Researcher: The target is a DUF469 domain-containing protein from Burkholderiaceae.

Its sequence is: MKSSRRYNHRQRKKLHIGEYQELAFEVMADVAAPARQGDPEALLDRFLKEAIEANGLLMAGAIDDGQLSAYILLNAARGSVSAEQREAVEKWLQASGDFENVRVGPLRDAWYGVDQE

The starting minibinder is: NRPKRLMRRIAYWLARKLGASDDDIDEAFDEVFPDDDDPPTEEKVKEFIEEVDEIIVEKNGGPVIIVLSGLLRIGERYEQ

In silico complex, binder last:
């Protein structure tokens, strides 16, 4: 793909490539045993508001059988999730006391991923 | 339509984590966007979110809690 640089500025903007690439990441964690006795909806909402939205991010995610799974995107018209934002989410989870076994994925292309089709 | 494709890819990813299949997501998607030219308006994206939530909860069978609000922003950004 790099050897075929046919895209102009308008095409790059429309296709979300080049300078218009949007990076995102995945995160998974286990809900710690004491927190499993609580309200999982409240726990997910706290994660959404304090770790995700507070850092200028958005997510699609869930808590299921004591496991958090979330796909994290930038909350902006243009740009990518930064390494600092990814780290902030990881640190929040590690510090919360309600999550353990935190696994934060690498930054990857949101529009095409690794499986460009 | 690229925003619809991105929404569907994210939904596939989450569904696989929760016990639903790509086909389950396709069924929800085709119900909300039966025409390839249907734009991902806020109302239609909310409908898709509701359908995805319903089918994942059904297939999961347990007490799953889902947030799909990030998908709304994808539709809004592309709507121009």

Modeller: All structures and binding effects here are computational predictions, with no experimental measurements behind them.

Researcher: The first round is W13N/R73F. The binder's W13, in helix 1, hydrogen-bonds to target E26 and lies against S69, A70 and Y71. Its R73, in helix 4, touches target L58 and hydrogen-bonds to N75. Would this variant be preferred over the starting design?

Modeller: No, the start is predicted to bind far better and remains the parent sequence. The variant has no reliable placement on the target, so its contacts cannot be read, and neither mutation can be singled out.

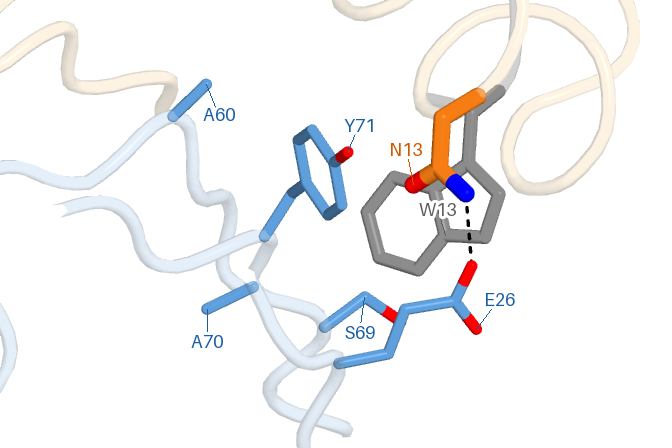
W13N near target E26, S69 and Y71, with the old side chain in gray, the new one in orange and target residues in blue. Throughout, dashed lines are the polar contacts of just the one model drawn; a bond that most other predictions lack is treated as absent in the text.

Researcher: The binder's L6 rests on target A110 and W111, and its strand residue I66 on target A62. Does L6K/I66V retain, exceed or fall short of the parent sequence's binding?

Modeller: It falls short in the prediction and is dropped. K6 keeps both neighbours and adds a salt bridge to target E22, but V66 only grazes the target, and binder I10 loses target L73. Reduced hydrophobic packing may outweigh the new charge pair.

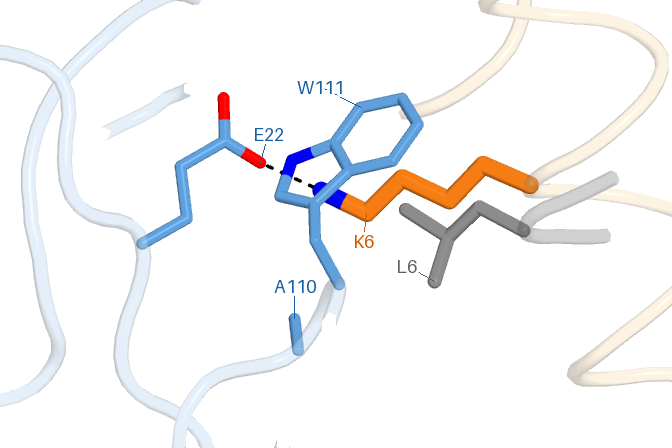
L6K beside target E22, A110 and W111.

Researcher: The binder's I65 touches target P40, E41 and L44 and pairs backbones with I63. Its G70, in helix 4, has a backbone hydrogen bond to target M59. Is I65V/G70V a help, a hindrance or neither?

Modeller: A predicted help, and it becomes the parent sequence. V65 keeps the same contacts, while V70 exchanges the hydrogen bond for packing against target L58, M59 and A60. Covering that hydrophobic patch, which glycine has no side chain to do, is a plausible benefit, though this round does not separate the mutations.

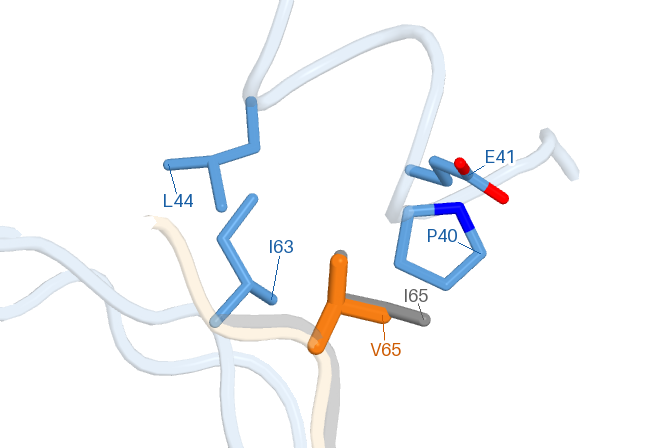
I65V with target P40, E41, L44 and I63.

Researcher: The binder's W13 still lies across target E26, S69, A70 and Y71, and its R73 still meets target L58 and N75. How does W13N/R73H affect binding strength?

Modeller: Computed binding strength decreases, so the parent sequence stays. N13 merely brushes target V114, and H73 keeps target L58 without the bond to N75. Asparagine probably cannot replace the broad tryptophan ring, but the shorter reach of histidine may also cost something.

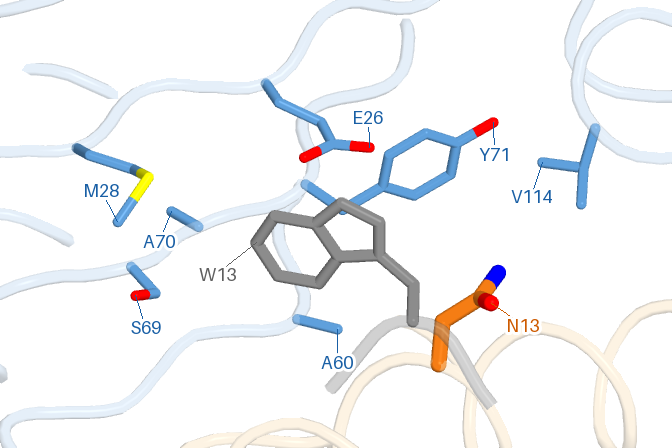
W13N among target E26, S69, Y71 and V114.

Researcher: The binder's L18, in helix 1, sits against target A62 and D64. What happens to affinity when it changes along with R73, the partner of target N75, in L18F/R73K?

Modeller: Predicted affinity falls, and the pair is discarded. F18 has the same neighbours as leucine, while K73 touches target L58 but makes no bond to N75. Positive charge alone may not replace arginine's hydrogen-bonding group, although the bulk of F18 could also be responsible.

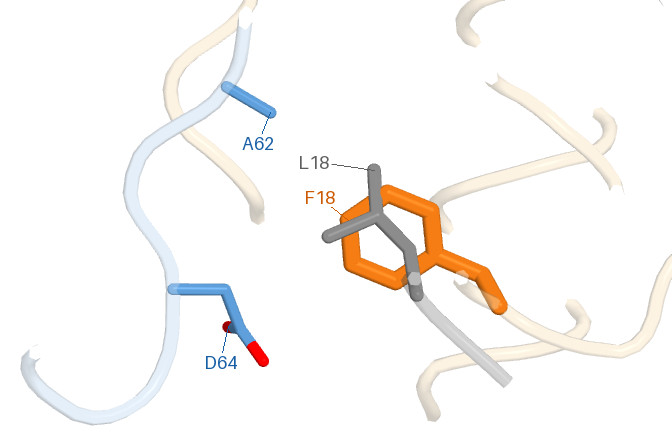
L18F next to target A62 and D64.

Researcher: The binder's R9 only skims target A110, G113 and V114. Its V67 touches target L44 and pairs backbones with G61. Would R9H/V67M be preferred over the parent sequence?

Modeller: No, neither is expected to bind better, and the parent sequence is kept. H9 meets target V114, and M67 keeps valine's contacts while reaching target L48. Binder V65 loses target L44, however, so gains and losses may cancel.

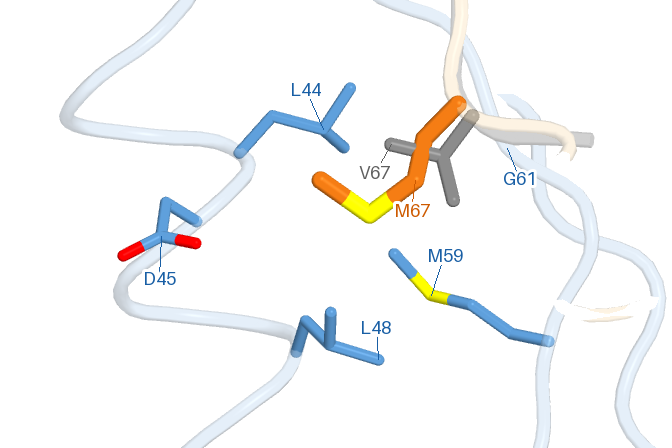
V67M near target L44, L48 and G61.

Researcher: V67D puts an acid at that same binder strand position, where valine touches target L44. Does it retain, exceed or fall short of the parent sequence's binding?

Modeller: It exceeds it in the prediction and is carried forward. D67 keeps the backbone bond to target G61 but loses L44. Elsewhere, binder R9 gains a hydrogen bond to the backbone of target A110, and binder K17 gains contact with target M28. The local contacts do not explain why aspartate is favoured.

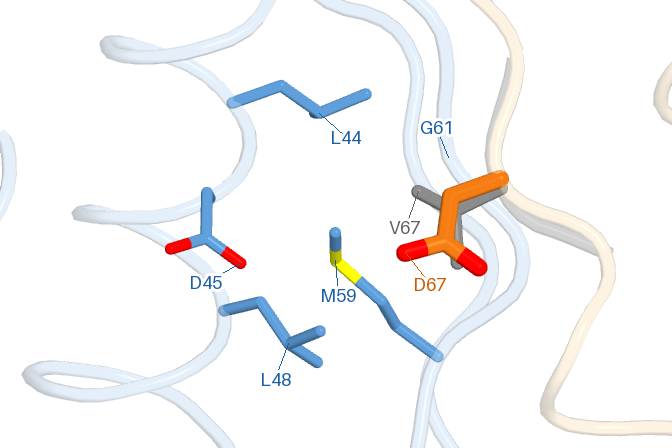
V67D with target L44, D45 and G61.

Researcher: In binder helix 1, L14 lies against target G61, while R16 has only a glancing contact with target D115. What is your verdict on L14E/R16K: help, hindrance or neither?

Modeller: A large predicted hindrance, so it is set aside. No dependable bound arrangement emerges. Burying a glutamate against the target's strand could be costly, but that is an inference, and R16K is not tested separately.

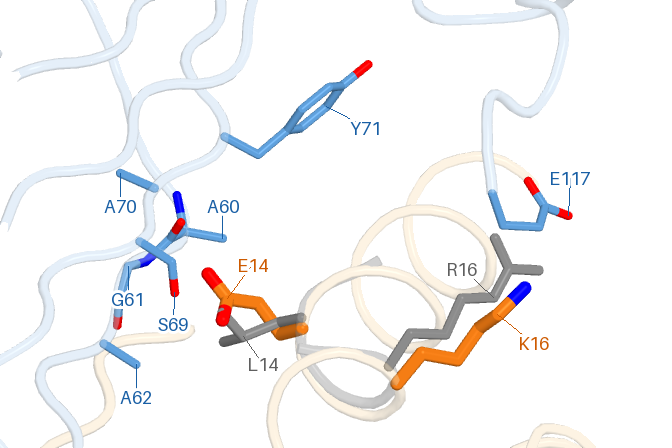
L14E/R16K with target A60, G61, A62 and E117.

Researcher: L14Y changes only that binder leucine over target G61. What is its impact on binding strength?

Modeller: Modelled binding strength drops sharply, and leucine stays. Y14 touches target A60 and G61 and hydrogen-bonds to the G61 backbone. Yet binder K17 loses target M28 and S69, and binder R73 loses its bond to target N75. The larger ring seems to fit at the expense of other parts of the interface.

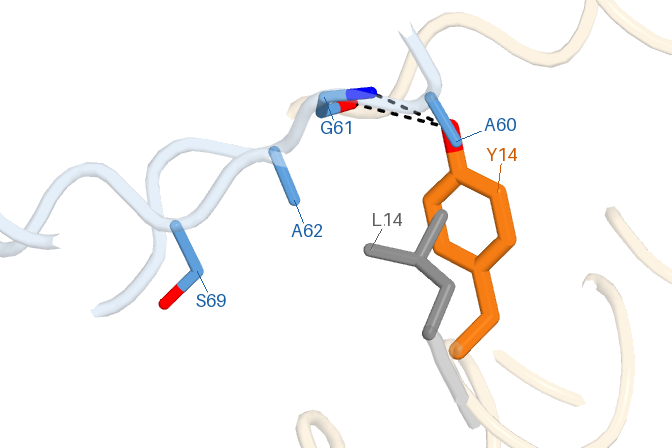
L14Y against target A60, G61, A62 and S69.

Researcher: What happens to affinity with L14H/L18Y, which replaces the binder leucines covering target G61, A62 and D64?

Modeller: Predicted affinity falls steeply, leaving the parent sequence in place. The complex is too uncertain for new contacts to be described. L18Y may contribute, but every variant replacing L14 so far fares very poorly, which suggests that this site suits a nonpolar side chain of leucine's size.

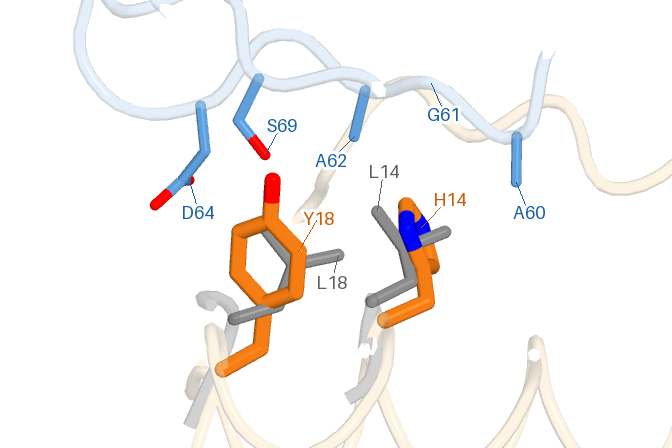
L14H/L18Y near target G61, A62 and D64.

Researcher: The binder's V70 covers target L58, M59 and A60. Would V70S be preferred for engaging the target?

Modeller: No, the parent sequence is predicted to bind better and is retained. S70 still touches target L58 and M59 and hydrogen-bonds to the M59 backbone, but it loses A60. Valine's nonpolar bulk appears to be worth more here than a hydrogen bond.

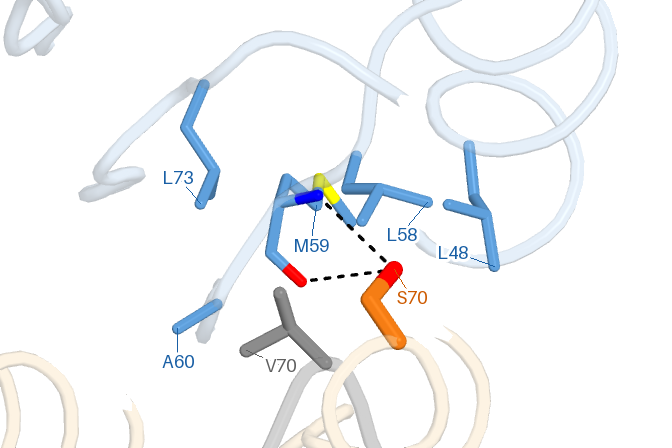
V70S beside target L58, M59 and A60.

Researcher: The binder's Y12 has no persistent target contact. Its R77, in helix 4, forms a salt bridge with target E22, hydrogen-bonds to the L74 and A76 backbones, and touches A76 and A77. Does Y12R/R77L match, exceed or fall short of the parent sequence?

Modeller: It exceeds it in computed binding and becomes the new parent sequence. R12 also lacks a lasting contact, and L77 keeps only the packing against target A76. Meanwhile, binder R9 gains target Y112 and a bond to the W111 backbone, and binder L14 gains target A60. Helix 1 may be seated better, but neither mutation can be credited alone.

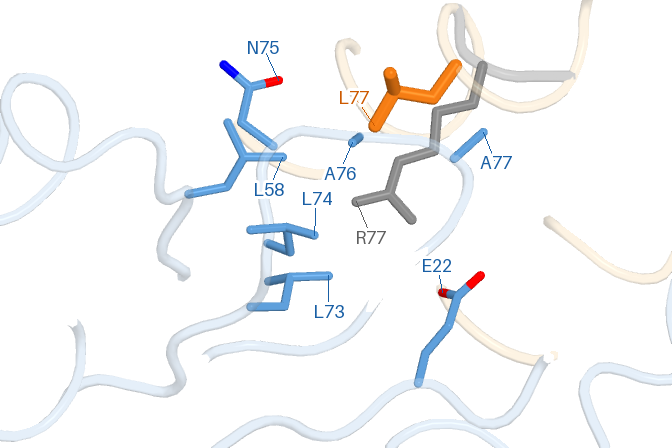
R77L among target E22, L74, A76 and A77.

Researcher: L77V shortens the binder leucine now resting on target A76. Does that help, hinder or do neither?

Modeller: It hinders predicted binding, so L77 stays. V77 touches target A77 instead of A76, and binder R9 loses target Y112. Leucine's reach may fit better, and the beta-branched valine is generally less comfortable in a helix.

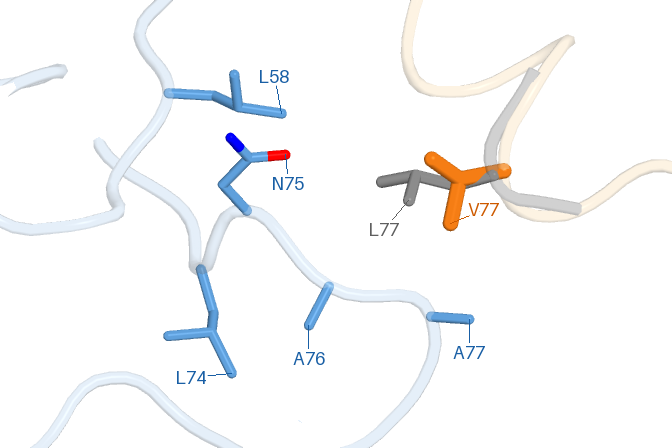
L77V next to target A76 and A77.

Researcher: The binder's R9 now hydrogen-bonds to the backbones of target A110, W111 and G113 and lies against W111 and Y112. Its Y78 touches target H16, A77 and W111 and hydrogen-bonds to E22 and the A77 backbone. What does R9A/Y78K do to binding strength?

Modeller: Predicted strength is about the same, and the parent sequence is kept. A9 hardly reaches the target, while K78 forms a salt bridge with target E22 and bonds to the A76 and A77 backbones. Binder R2 also gains a salt bridge to target D115. These charge pairs may offset the lost contacts.

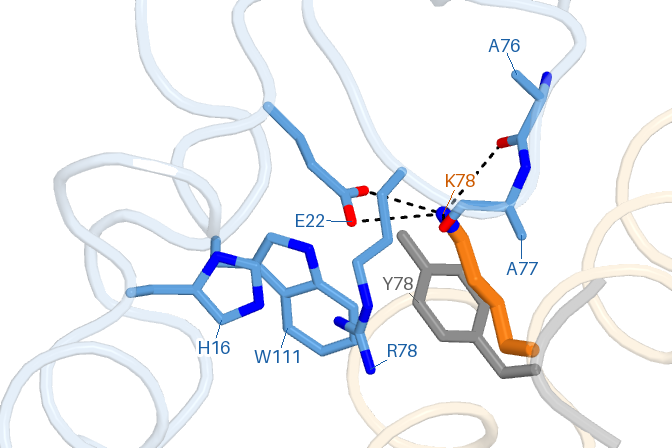
Y78K with target H16, E22, A76, A77 and W111.

Researcher: In the parent sequence, R2 just grazes target K14 and W111, and the binder's N60, in helix 3, hydrogen-bonds to target D64. What happens to affinity with R2W/N60Y?

Modeller: Computed affinity falls, and neither mutation is kept. W2 settles against target L15, W111 and Y112, but Y60 makes no stable contact. Losing the bond to target D64 may cost more than the added packing returns.

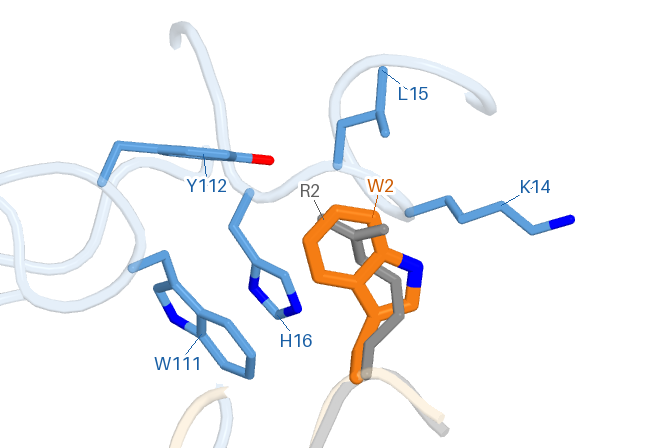
R2W near target L15, W111 and Y112.

Researcher: The binder's V65 touches target P40 and E41 and pairs backbones with I63. Would V65I, which restores the starting residue, be preferred?

Modeller: No, the two are predicted to bind about equally, so valine stays. I65 makes the same contacts, and its extra carbon seems unimportant. That points to G70V as the likelier source of the gain from I65V/G70V, although the surrounding sequence now differs.

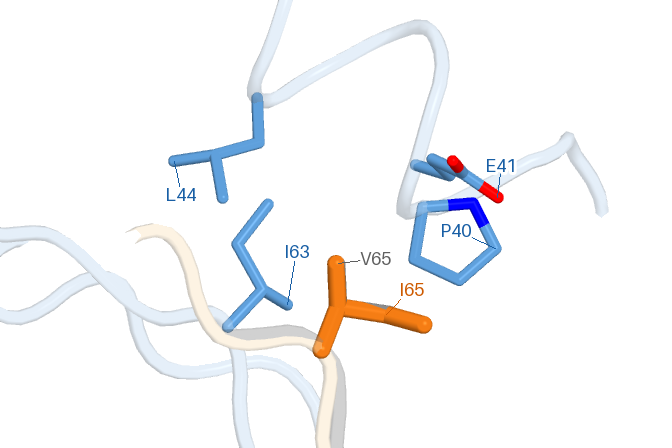
V65I beside target P40, E41, L44 and I63.

Researcher: The binder's I10 nestles against target Y71 and L73, and its loop residue L68 brushes target A60. Does I10R/L68V retain, exceed or fall short of the parent sequence's binding?

Modeller: It falls far short in the prediction and is rejected. The binder docks differently, with R10 only grazing target W111 and V68 lacking any steady contact. A long, charged side chain in a hydrophobic site is the likelier cause, though L68V cannot be excluded.

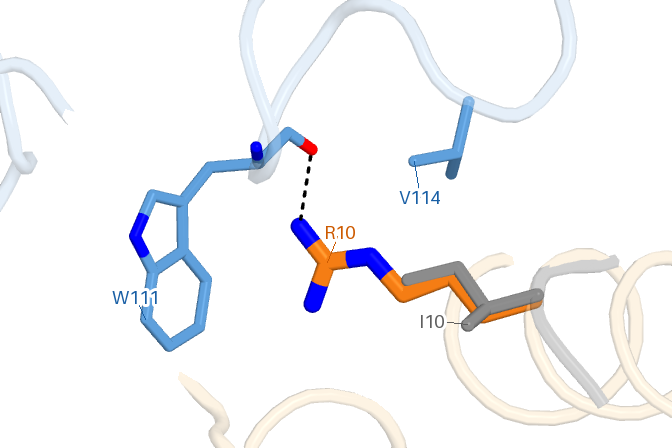
I10R near target W111 and V114, with the old binder laid onto the new pose.

Researcher: The binder's L6 rests on target A110 and W111, while its Y78 spans target H16, E22, A77 and W111. Is L6V/Y78F a help, a hindrance or neither?

Modeller: A predicted hindrance, so the parent sequence stands. V6 no longer holds a target contact, and F78 keeps only target W111. Valine is shorter than leucine, and phenylalanine lacks tyrosine's hydrogen-bonding hydroxyl, so either could account for the decline.

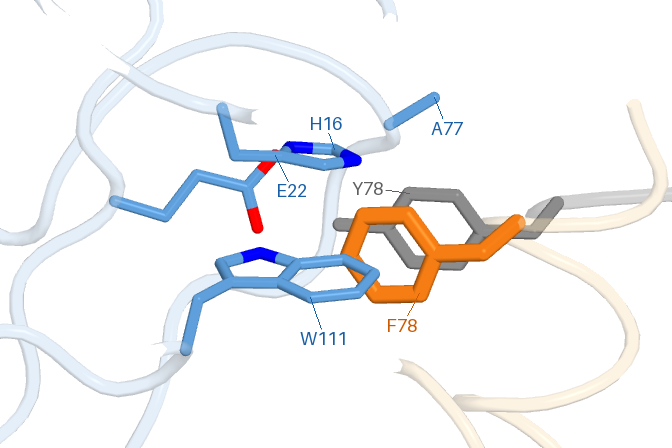
Y78F among target H16, E22, A77 and W111.

Researcher: The binder's loop residue V64 touches target D64. What is the impact of V64A on binding strength?

Modeller: Modelled strength is essentially unaffected, and valine is kept. A64 still touches target D64, which suggests that this contact needs little side-chain bulk.

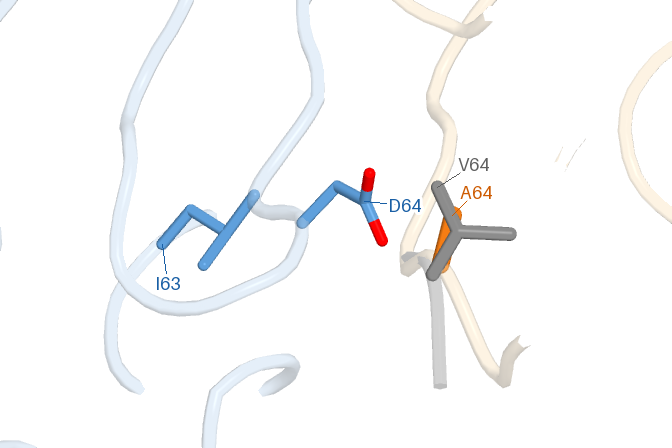
V64A next to target I63 and D64.

Researcher: Which design comes out best overall?

Modeller: The one carrying Y12R/I65V/V67D/G70V/R77L. It is predicted to bind far better than the start, and its interface is modelled with confidence.

Its sequence is: NRPKRLMRRIARWLARKLGASDDDIDEAFDEVFPDDDDPPTEEKVKEFIEEVDEIIVEKNGGPVVIDLSVLLRIGELYEQ

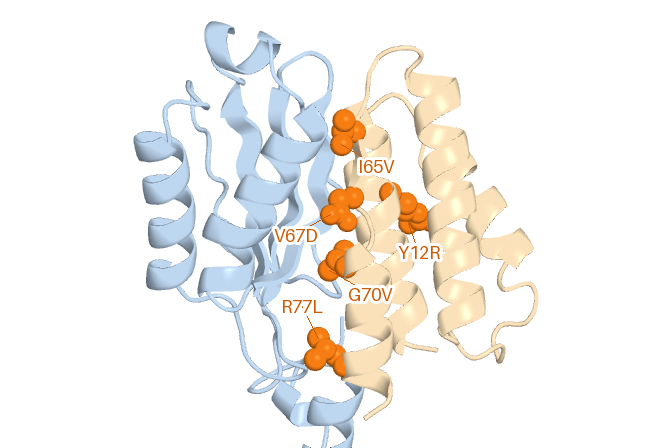
The whole final complex, with the target in pale blue, the binder in pale orange and side chains that differ from the start as orange spheres.

Researcher: What does this target want from a binder?

Modeller: The predictions favour a hydrophobic face on binder helix 1, with L6 on target A110 and W111, I10 on target Y71 and L73, and L14 on target A60 to A62. Alongside them, the broad ring of binder W13 covers target S69 to Y71 and bonds to E26.

The binder's strand pairs with target I63 and G61 through its backbone. Valine and isoleucine serve equally at binder position 65, and aspartate is preferred at 67 for reasons that remain unclear. In helix 4, the predictions favour valine over serine at 70 and leucine over valine at 77. The best design also keeps hydrogen bonds from binder N60, R73 and Y78 to target D64, N75 and E22 respectively, although lysine at 78 is tolerated together with R9A.

The clearest thing to avoid is tyrosine at binder position 14, where added contacts accompany much weaker predicted binding. Paired mutations give less direct warnings against charge at binder positions 10 and 14, smaller side chains at 6 and 13, and replacing N60 or R73.